# Swapping residues in a minibinder against a CobQ/CobB/MinD/ParA nucleotide binding domain-containing protein

Target sequence: MPELKDLEKIIVVTGHFGAGKTNFAVNLAKEAKKNGRPVTLIDLDIVNPYFRAADDKGELEELGIRCIIPDFANTNVDIPTLPPEIYSALEAYENPDYDGVTIFDVGGDNGAAALGMYEKWFREYPYSMLYCCSLYRPLTEEPEDAVGCMREIEYYSRLRTQGIVNTSNLGEETTAGLIRESIPWAERISELSGLPVVATVADKRFEAELSDIPGLFTIENATKALY

Starting binder: GLEEFLEDLYEALYWLYRKGKLSSPLGEYYPFKDGDNSVSEEEFKELLEEKMEKVEENPEDPKEYMKEVLEKVLGREADEEEKKFIRKFRRR

The two are predicted to dock like this:
């Protein structure tokens, strides 16, 4: 079964707002940094120009994680060029021995459309696009609807999804039982899409209770980030 | 809080769009299909205020208020499918 360790060095994290996408992306960046790799986190939420983890930016940079928050509000998106900050992050991969991780945190269809303007660069660099989804968001409650939303993101970004991330949560109201209830739902999405579920996300407080779940990805900031 | 309500409202508007019940979206999660039509949070609030006269920040019944907002956007009463969708939101 594919695991997060099997991902390419360039990771594109997608999903609809409220699904837990940004919290997953931040925790993925922290884990990669703990493994001694250079890490860059790029916020591509052009509708909300503030980095959602902005309160965490200082903490992330103290850990040595490079945070790029492009200012698309003043950028002419009709010109098919990468902002200099994003281009500099991708230039590092011209060296095939560079082992750094670059994570794009892509918000909704708008962020996907912005990323699609740079499709040519993604054809030259291997990447792993991940779709975050939650059973507990009405838009994606039905597996068929979750796959439909994922295909819209693929359409606008012109990229392909390589894995499903089950971010099902209700913030402080989350229980281990609610996370377990989401597993068959995520498996159905996997069947319909043909893509593996590469992670099931849970706050670290559930680690002992959920230790039997394959692909469990624990996070430390769920209570702070969510509520 | 207001931020959580706006997230749910954006999701409901996007769902209406996907179901063909709105011709264009009114939220941050999707562009209008005819080009660069995404809206800022401030622009979305202005559009909503045009339809609602005044937007409540902390409604006593968030689901009932959401239905009211959606009915103003639609220009008609919510149907049973729409009422069912609204009931799916789980709020703290």
């Amino acid at each position: 079964m594919p695991e997060l360790k099997d991902l390419e060095k360039i990771i594109v994290v997608t999903g609809h707002f409220g699904a837990g996408k940004t919290n997953f992306a931040v925790n993925l960046a922290k884990e990669a940094k703990k493994n001694g790799r250079p890490v860059t986190l790029i916020d591509l939420d052009i509708v909300n120009p503030y980095f959602r983890a902005a309160d965490d930016k200082g903490e992330l940079e103290e850990l040595g994680i490079r945070c790029i928050i492009p200012d698309f509000a003043n950028t002419n998106v009709d010109i098919p060029t990468l902002p200099p900050e994003i281009y500099s992050a991708l230039e590092a991969y011209e060296n095939p021995d560079y082992d750094g991780v670059t994570i794009f945190d892509v918000g909704g269809d708008n962020g996907a459309a912005a990323l699609g303007m740079y499709e040519k660069w993604f054809r030259e660099y291997p990447y792993s696009m991940l779709y975050c989804c939650s059973l507990y968001r009405p838009l994606t409650e039905e597996p068929e609807d979750a796959v439909g939303c994922m295909r819209e993101i693929e359409y606008y970004s012109r990229l392909r999804t390589q894995g499903i991330v089950n971010t099902s949560n209700l913030g402080e109201e989350t229980t281990a039982g609610l996370i377990r209830e989401s597993i068959p739902w995520a498996e159905r999405i996997s069947e319909l899409s043909g893509l593996p579920v590469v992670a099931t996300v849970a706050d670290k407080r559930f680690e002992a209770e959920l230790s039997d779940i394959p692909g469990l990805f624990t996070i430390e900031n769920a209570t702070k980030a969510l509520y | 809080g207001l931020e959580e309500f706006l997230e749910d409202l954006y999701e409901a508007l996007y769902w209406l769009y996907r179901k063909g019940k709105l011709s264009s979206p009114l939220g941050e999660y999707y562009p209008f299909k005819d080009g660069d039509n995404s809206v800022s949070e401030e622009e979305f609030k202005e559009l909503l205020e045009e339809k609602m006269e005044k937007v409540e920040e902390n409604p006593e019944d968030p689901k009932e208020y959401m239905k009211e907002v959606l009915e103003k956007v639609l220009g008609r009463e919510a149907d049973e499918e729409e009422k069912k969708f609204i009931r799916k939101f789980r709020r703290r």

All structures and binding effects here are computed estimates, untested by experiment.

## Trial 1: E11N+Y14K+R92K

What does E11N+Y14K+R92K do to the binding of the starting design, our first reference (the best binder so far)?

Result: It greatly weakens predicted binding, and no reliable pose emerges. In the reference's first helix, binder E11 forms a salt bridge with target R137 and hydrogen-bonds to the backbone of target L139. Binder Y14 rests against target H16, D109 and L139, hydrogen-bonding to D109, while terminal R92 only grazes the target. The helix swaps are the likelier culprits, though neither is isolated here.

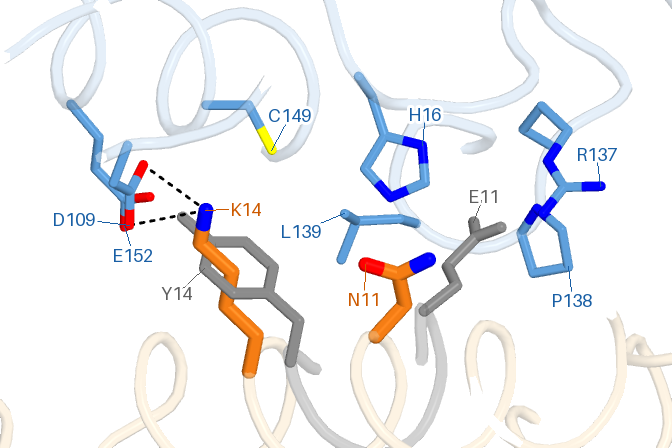
Y14K and E11N near target H16, D109, R137 and L139, with old side chains gray, new ones orange and target residues blue. These views use one predicted model apiece and draw its polar contacts as dashes; the text follows the consensus of the predictions, so the two can differ.

## Trial 2: F85W

If the F85W variant were made, would it lose grip on the target?

Result: Yes, its predicted grip loosens sharply. Binder F85, in helix 4, lies against the nonpolar target residues P138 and L139. Tryptophan yields no dependable pose, perhaps because its larger ring fits this patch poorly.

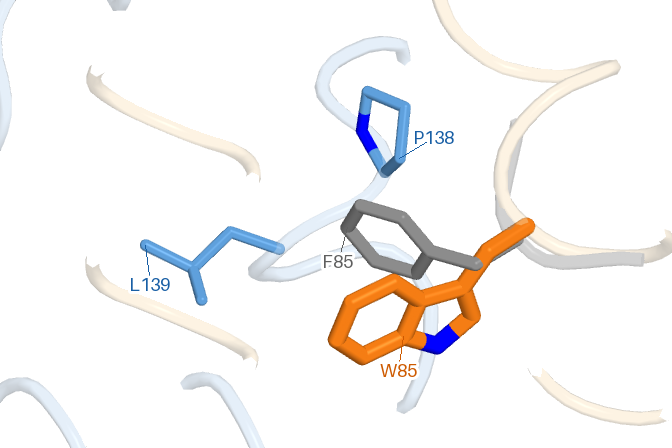
F85W, overlaid on the reference pose, beside target P138 and L139.

## Trial 3: Y14F+V39I+F89W

Would you regret ordering Y14F+V39I+F89W?

Result: Probably; modeled binding gets much worse, and placement becomes uncertain. Y14F removes the hydroxyl that can bond to target D109, and F89W enlarges a loop residue resting on target P138. Binder V39 only brushes target V47. The blame cannot be divided among these swaps.

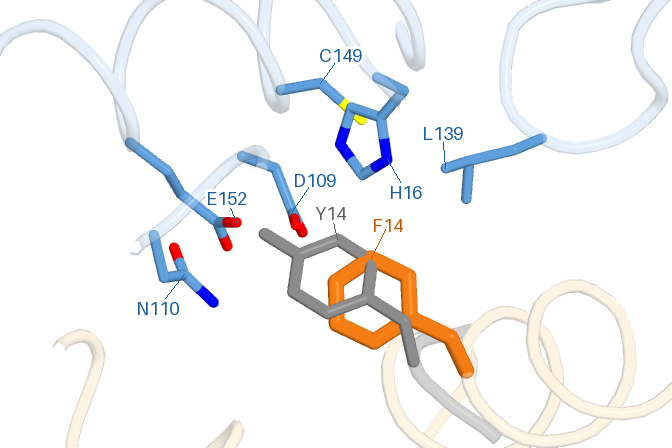
Y14F near target H16, D109 and L139.

## Trial 4: E7L+Y14L+R92E

Is E7L+Y14L+R92E affinity-enhancing, affinity-reducing or neutral?

Result: Strongly affinity-reducing in the prediction, with no trustworthy pose. Binder E7, in helix 1, touches target F17 and pairs with target R52. Leucines can reproduce neither that salt bridge nor binder Y14's hydrogen bond, and R92E puts an acid near target E173. Any of these may contribute.

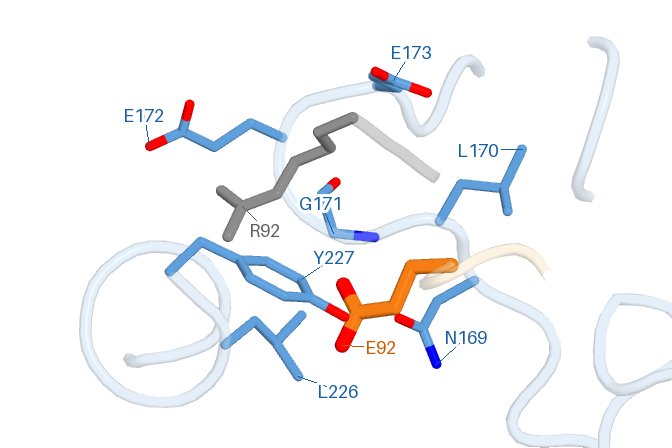
R92E, overlaid on the reference pose, near target L170, E172 and E173.

## Trial 5: K33E

What does K33E do to binding?

Result: It weakens predicted binding and leaves the pose unresolved. Binder K33 sits in a loop without lasting target contact, so the contacts do not explain why this charge reversal hurts.

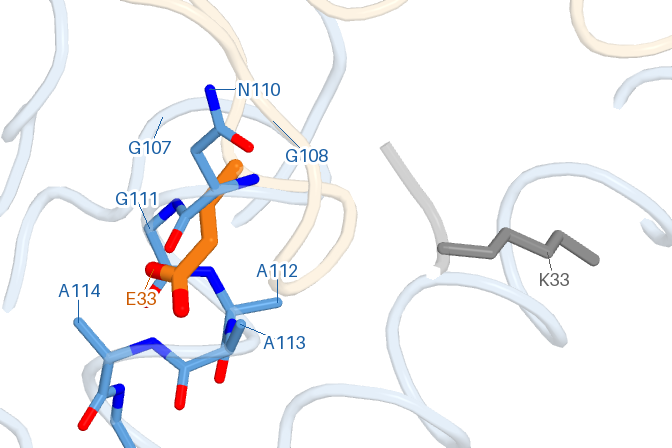
K33E, overlaid on the reference pose, near target G108, N110 and G111.

## Trial 6: F85A

Would F85A loosen the binder's hold?

Result: Yes, the computed hold is far weaker, with no settled pose. Alanine removes the ring that covers target P138 and L139. Since tryptophan also fares badly, the patch seems to need a particular size and shape.

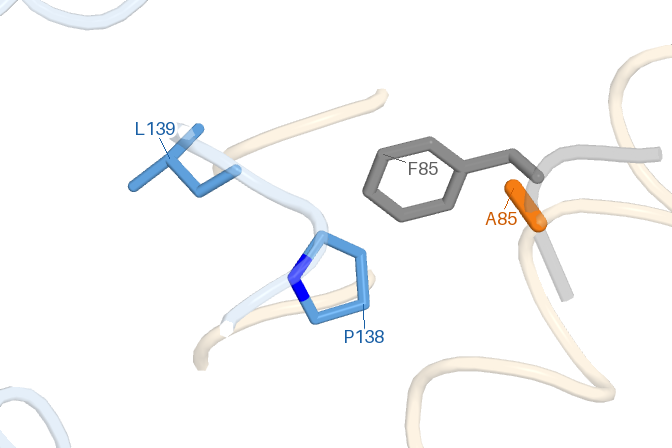
F85A beside target P138 and L139.

## Trial 7: Y30N

Is Y30N an order you would regret?

Result: Probably; predicted binding declines, and the model cannot place the binder reliably. Binder Y30 only skims target D109. Its ring might support its own loop, but the contacts offer no clear explanation.

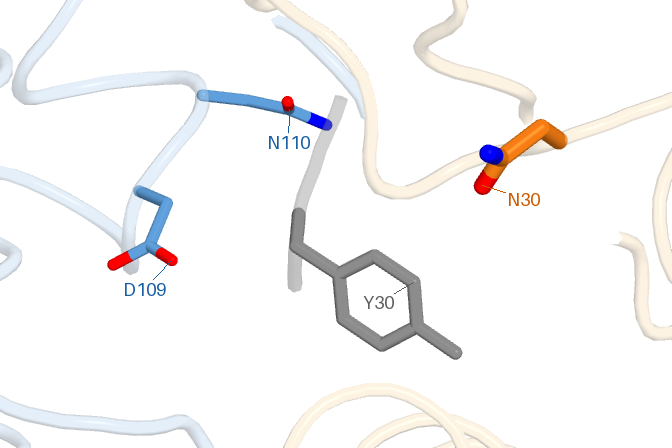
Y30N, overlaid on the reference pose, near target D109 and N110.

## Trial 8: K88Y

Does K88Y enhance affinity, reduce it or leave it alone?

Result: It reduces predicted affinity, and the pose is in doubt. Binder K88, in helix 4, leans on target P138 and forms a salt bridge with target E141. Tyrosine offers packing surface but no positive charge, which plausibly accounts for the loss.

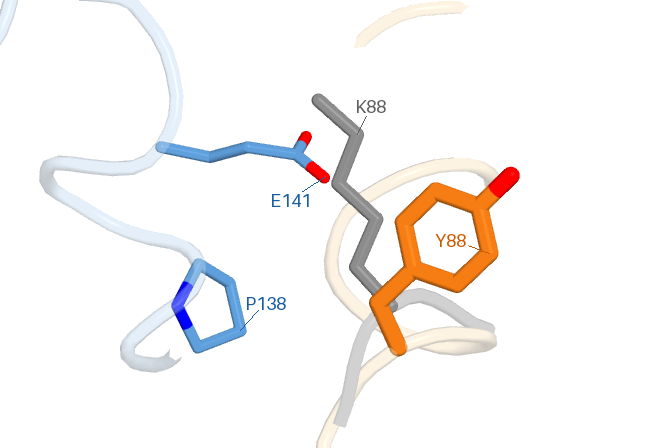
K88Y, overlaid on the reference pose, beside target P138 and E141.

## Trial 9: E11N

What does E11N do to binding on its own?

Result: It weakens modeled binding, and the binder shifts. N11 still touches target L139, but its hydrogen bond goes to the backbone of target F17, and the salt bridge with target R137 disappears. Glutamate's charge and reach both seem useful. The drop is smaller than in trial 1, suggesting that the other swaps there added harm.

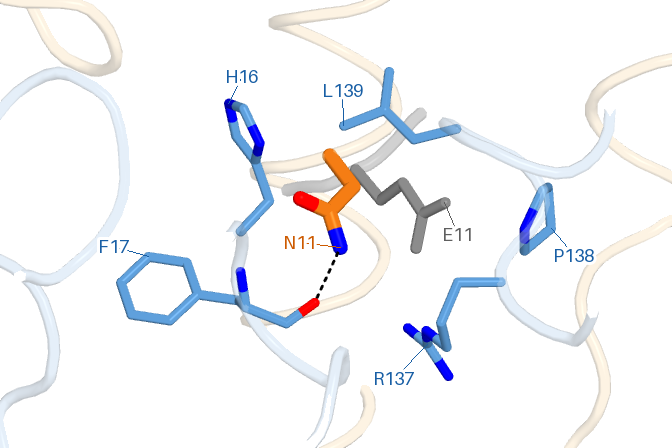
E11N near target F17, R137 and L139.

## Trial 10: Y14N+R18L+R92M

Would Y14N+R18L+R92M cost the binder its grip?

Result: No, predicted grip stays about the same, and the reference stands. Binder N14 keeps only the contact with target H16. In the same helix, L18 rests against target E152, where arginine made a salt bridge, and M92 has no stable contact. The pose moves, separating binder E7 from target R52.

Meanwhile, binder L6 and L48 meet target Y50, and binder Y17 hydrogen-bonds to target Y156. These gains may offset the losses, so binder Y14 is not indispensable in every setting.

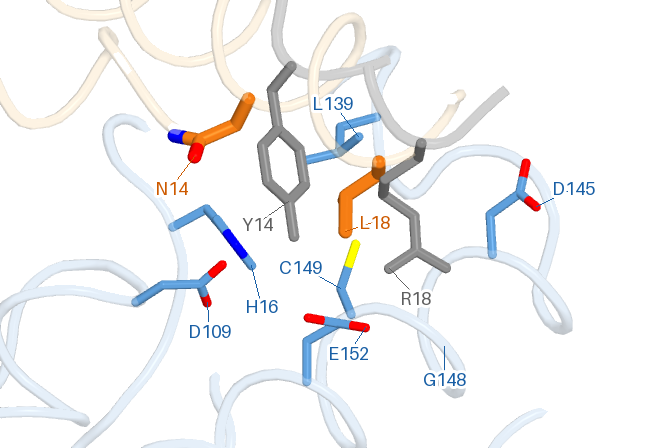
Y14N and R18L near target H16, D109, L139 and E152.

## Trial 11: E3P+E11K+K88H

Would ordering E3P+E11K+K88H be cause for regret?

Result: Probably; computed binding falls steeply, without a credible pose. Each swap replaces a salt-bridging residue: binder E3 pairs with target R52, E11 with target R137, and K88 with target E141. Proline may also disturb helix 1, and lysine could repel target R137, but the individual effects are unknown.

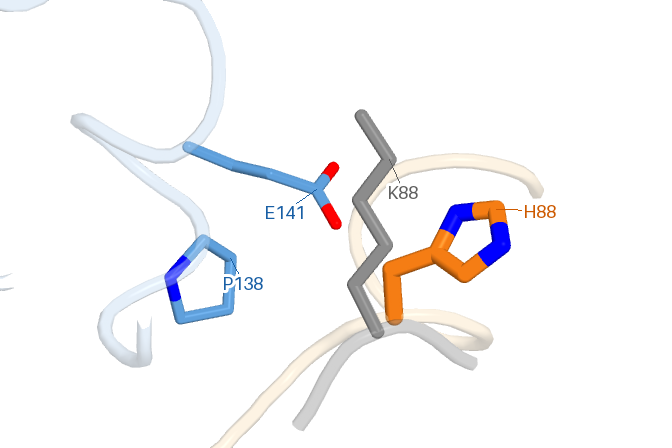
K88H, overlaid on the reference pose, beside target P138 and E141.

## Trial 12: E7Q

How would you classify E7Q: affinity-enhancing, affinity-reducing or neutral?

Result: Affinity-enhancing in the prediction, making this the new reference. Binder Q7 gives up target F17 and the salt bridge with target R52, settling against target G18. In the shifted pose, binder Y10 meets target N48, Y17 hydrogen-bonds to target E152, and L48 rests on target Y50. The benefit may come from this reseating more than from glutamine's own contact.

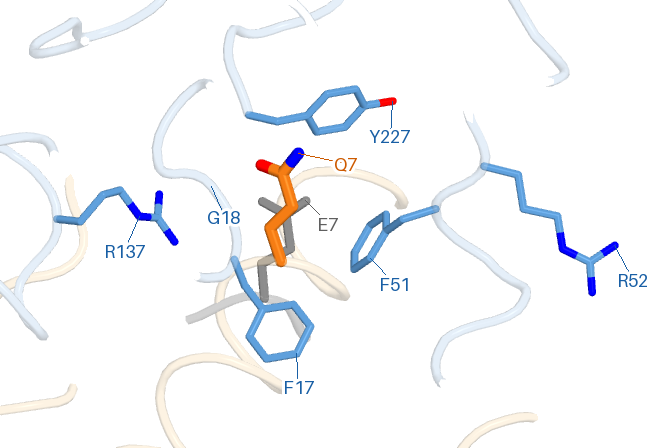
E7Q near target F17, G18 and R52.

## Trial 13: W15L+Y17W+F85M

What does W15L+Y17W+F85M do to the new reference's binding?

Result: It greatly weakens predicted binding, and no firm pose remains. Binder W15, in helix 1, and F85 both cover target L139, and both lose their rings. Y17W removes the hydroxyl suited to hydrogen bonds with target E152 and Y156. The outcome fits a need for aromatic packing, without singling out a swap.

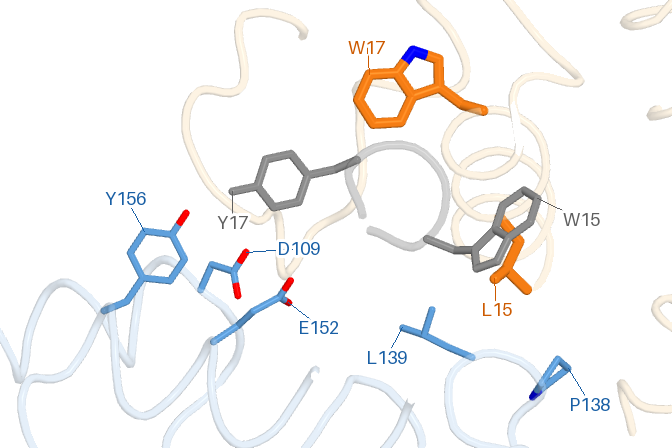
W15L and Y17W near target L139, E152 and Y156.

## Trial 14: Q7E+Y29L+N37T

Would the Q7E+Y29L+N37T variant lose grip?

Result: No, its predicted grip tightens, and it becomes the reference. The restored binder E7 stays against target G18, so that position does not require glutamine. In the binder's loop, L29 grazes target V47 as tyrosine did, and T37, like asparagine, makes no persistent contact. These contacts leave the gain unexplained, and no swap earns individual credit.

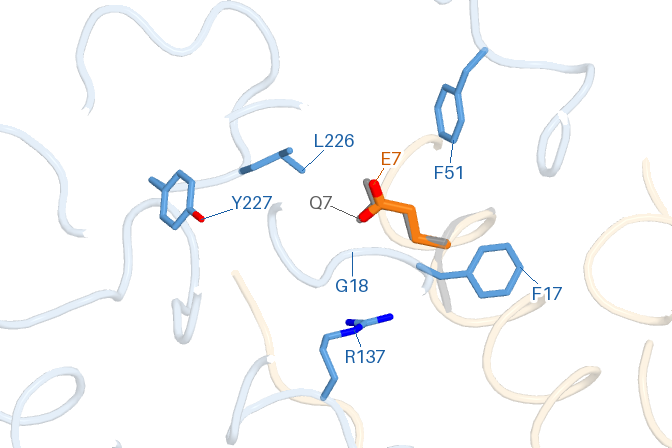
Q7E near target F17, G18 and F51.

## Trial 15: K88F

Would you be sorry to have ordered K88F?

Result: Probably; modeled binding gets much worse. Binder F88 still touches target P138, and binder E11 now does too, but the salt bridge with target E141 is gone. As with K88Y, a ring appears to be a poor substitute for the charge.

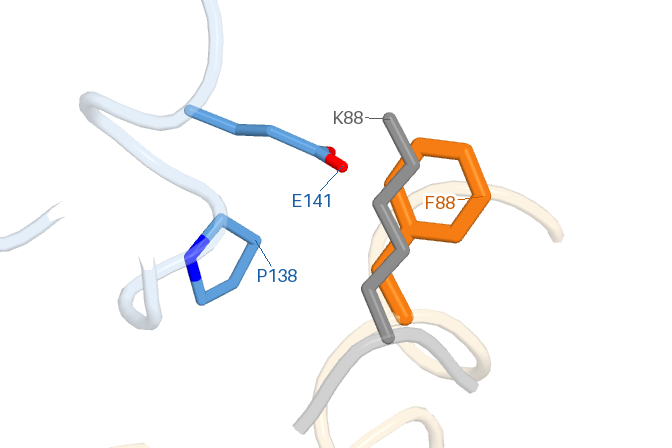
K88F beside target P138 and E141.

## What this target wants from a binder

The best design comes from trial 14 and is predicted to bind far better than the start, with a confidently modeled interface. Because position 7 returns to glutamate, only Y29L+N37T carries through.

Final binder: GLEEFLEDLYEALYWLYRKGKLSSPLGELYPFKDGDTSVSEEEFKELLEEKMEKVEENPEDPKEYMKEVLEKVLGREADEEEKKFIRKFRRR

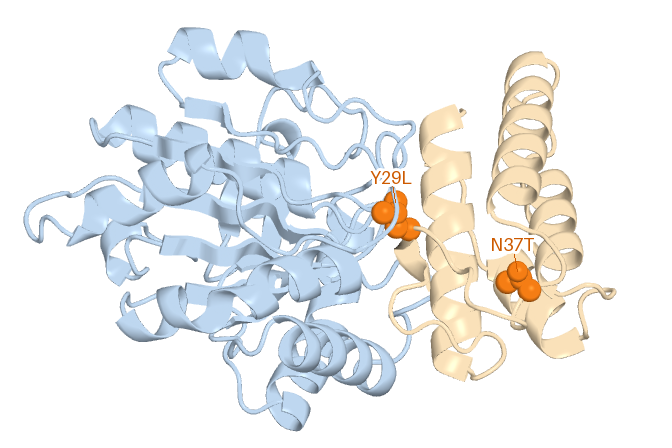
The final complex, with the target pale blue, the binder pale orange and side chains that differ from the start as orange spheres.

The predictions favor nonpolar cover over target P138 and L139, supplied by binder W15, F85 and F89. The evidence is clearest for phenylalanine at 85. Around this patch they favor complementary charges: glutamate at binder position 11 for target R137, and lysine at 88 for target E141.

The best model also pairs binder D8 with target R137, Y14 with target D109, and R18 with target E152, although positions 14 and 18 can change together with little predicted effect. Nonpolar binder L6, L48 and M52 cover target Y50, a contact never tested by swapping them, while the early salt bridges to target R52 appear dispensable.

The predictions argue against alanine or tryptophan at binder position 85, aromatic rings at 88, and removing the acid at 11. They also disfavor K33E and Y30N, a reminder that loop residues with little target contact are not necessarily free to change.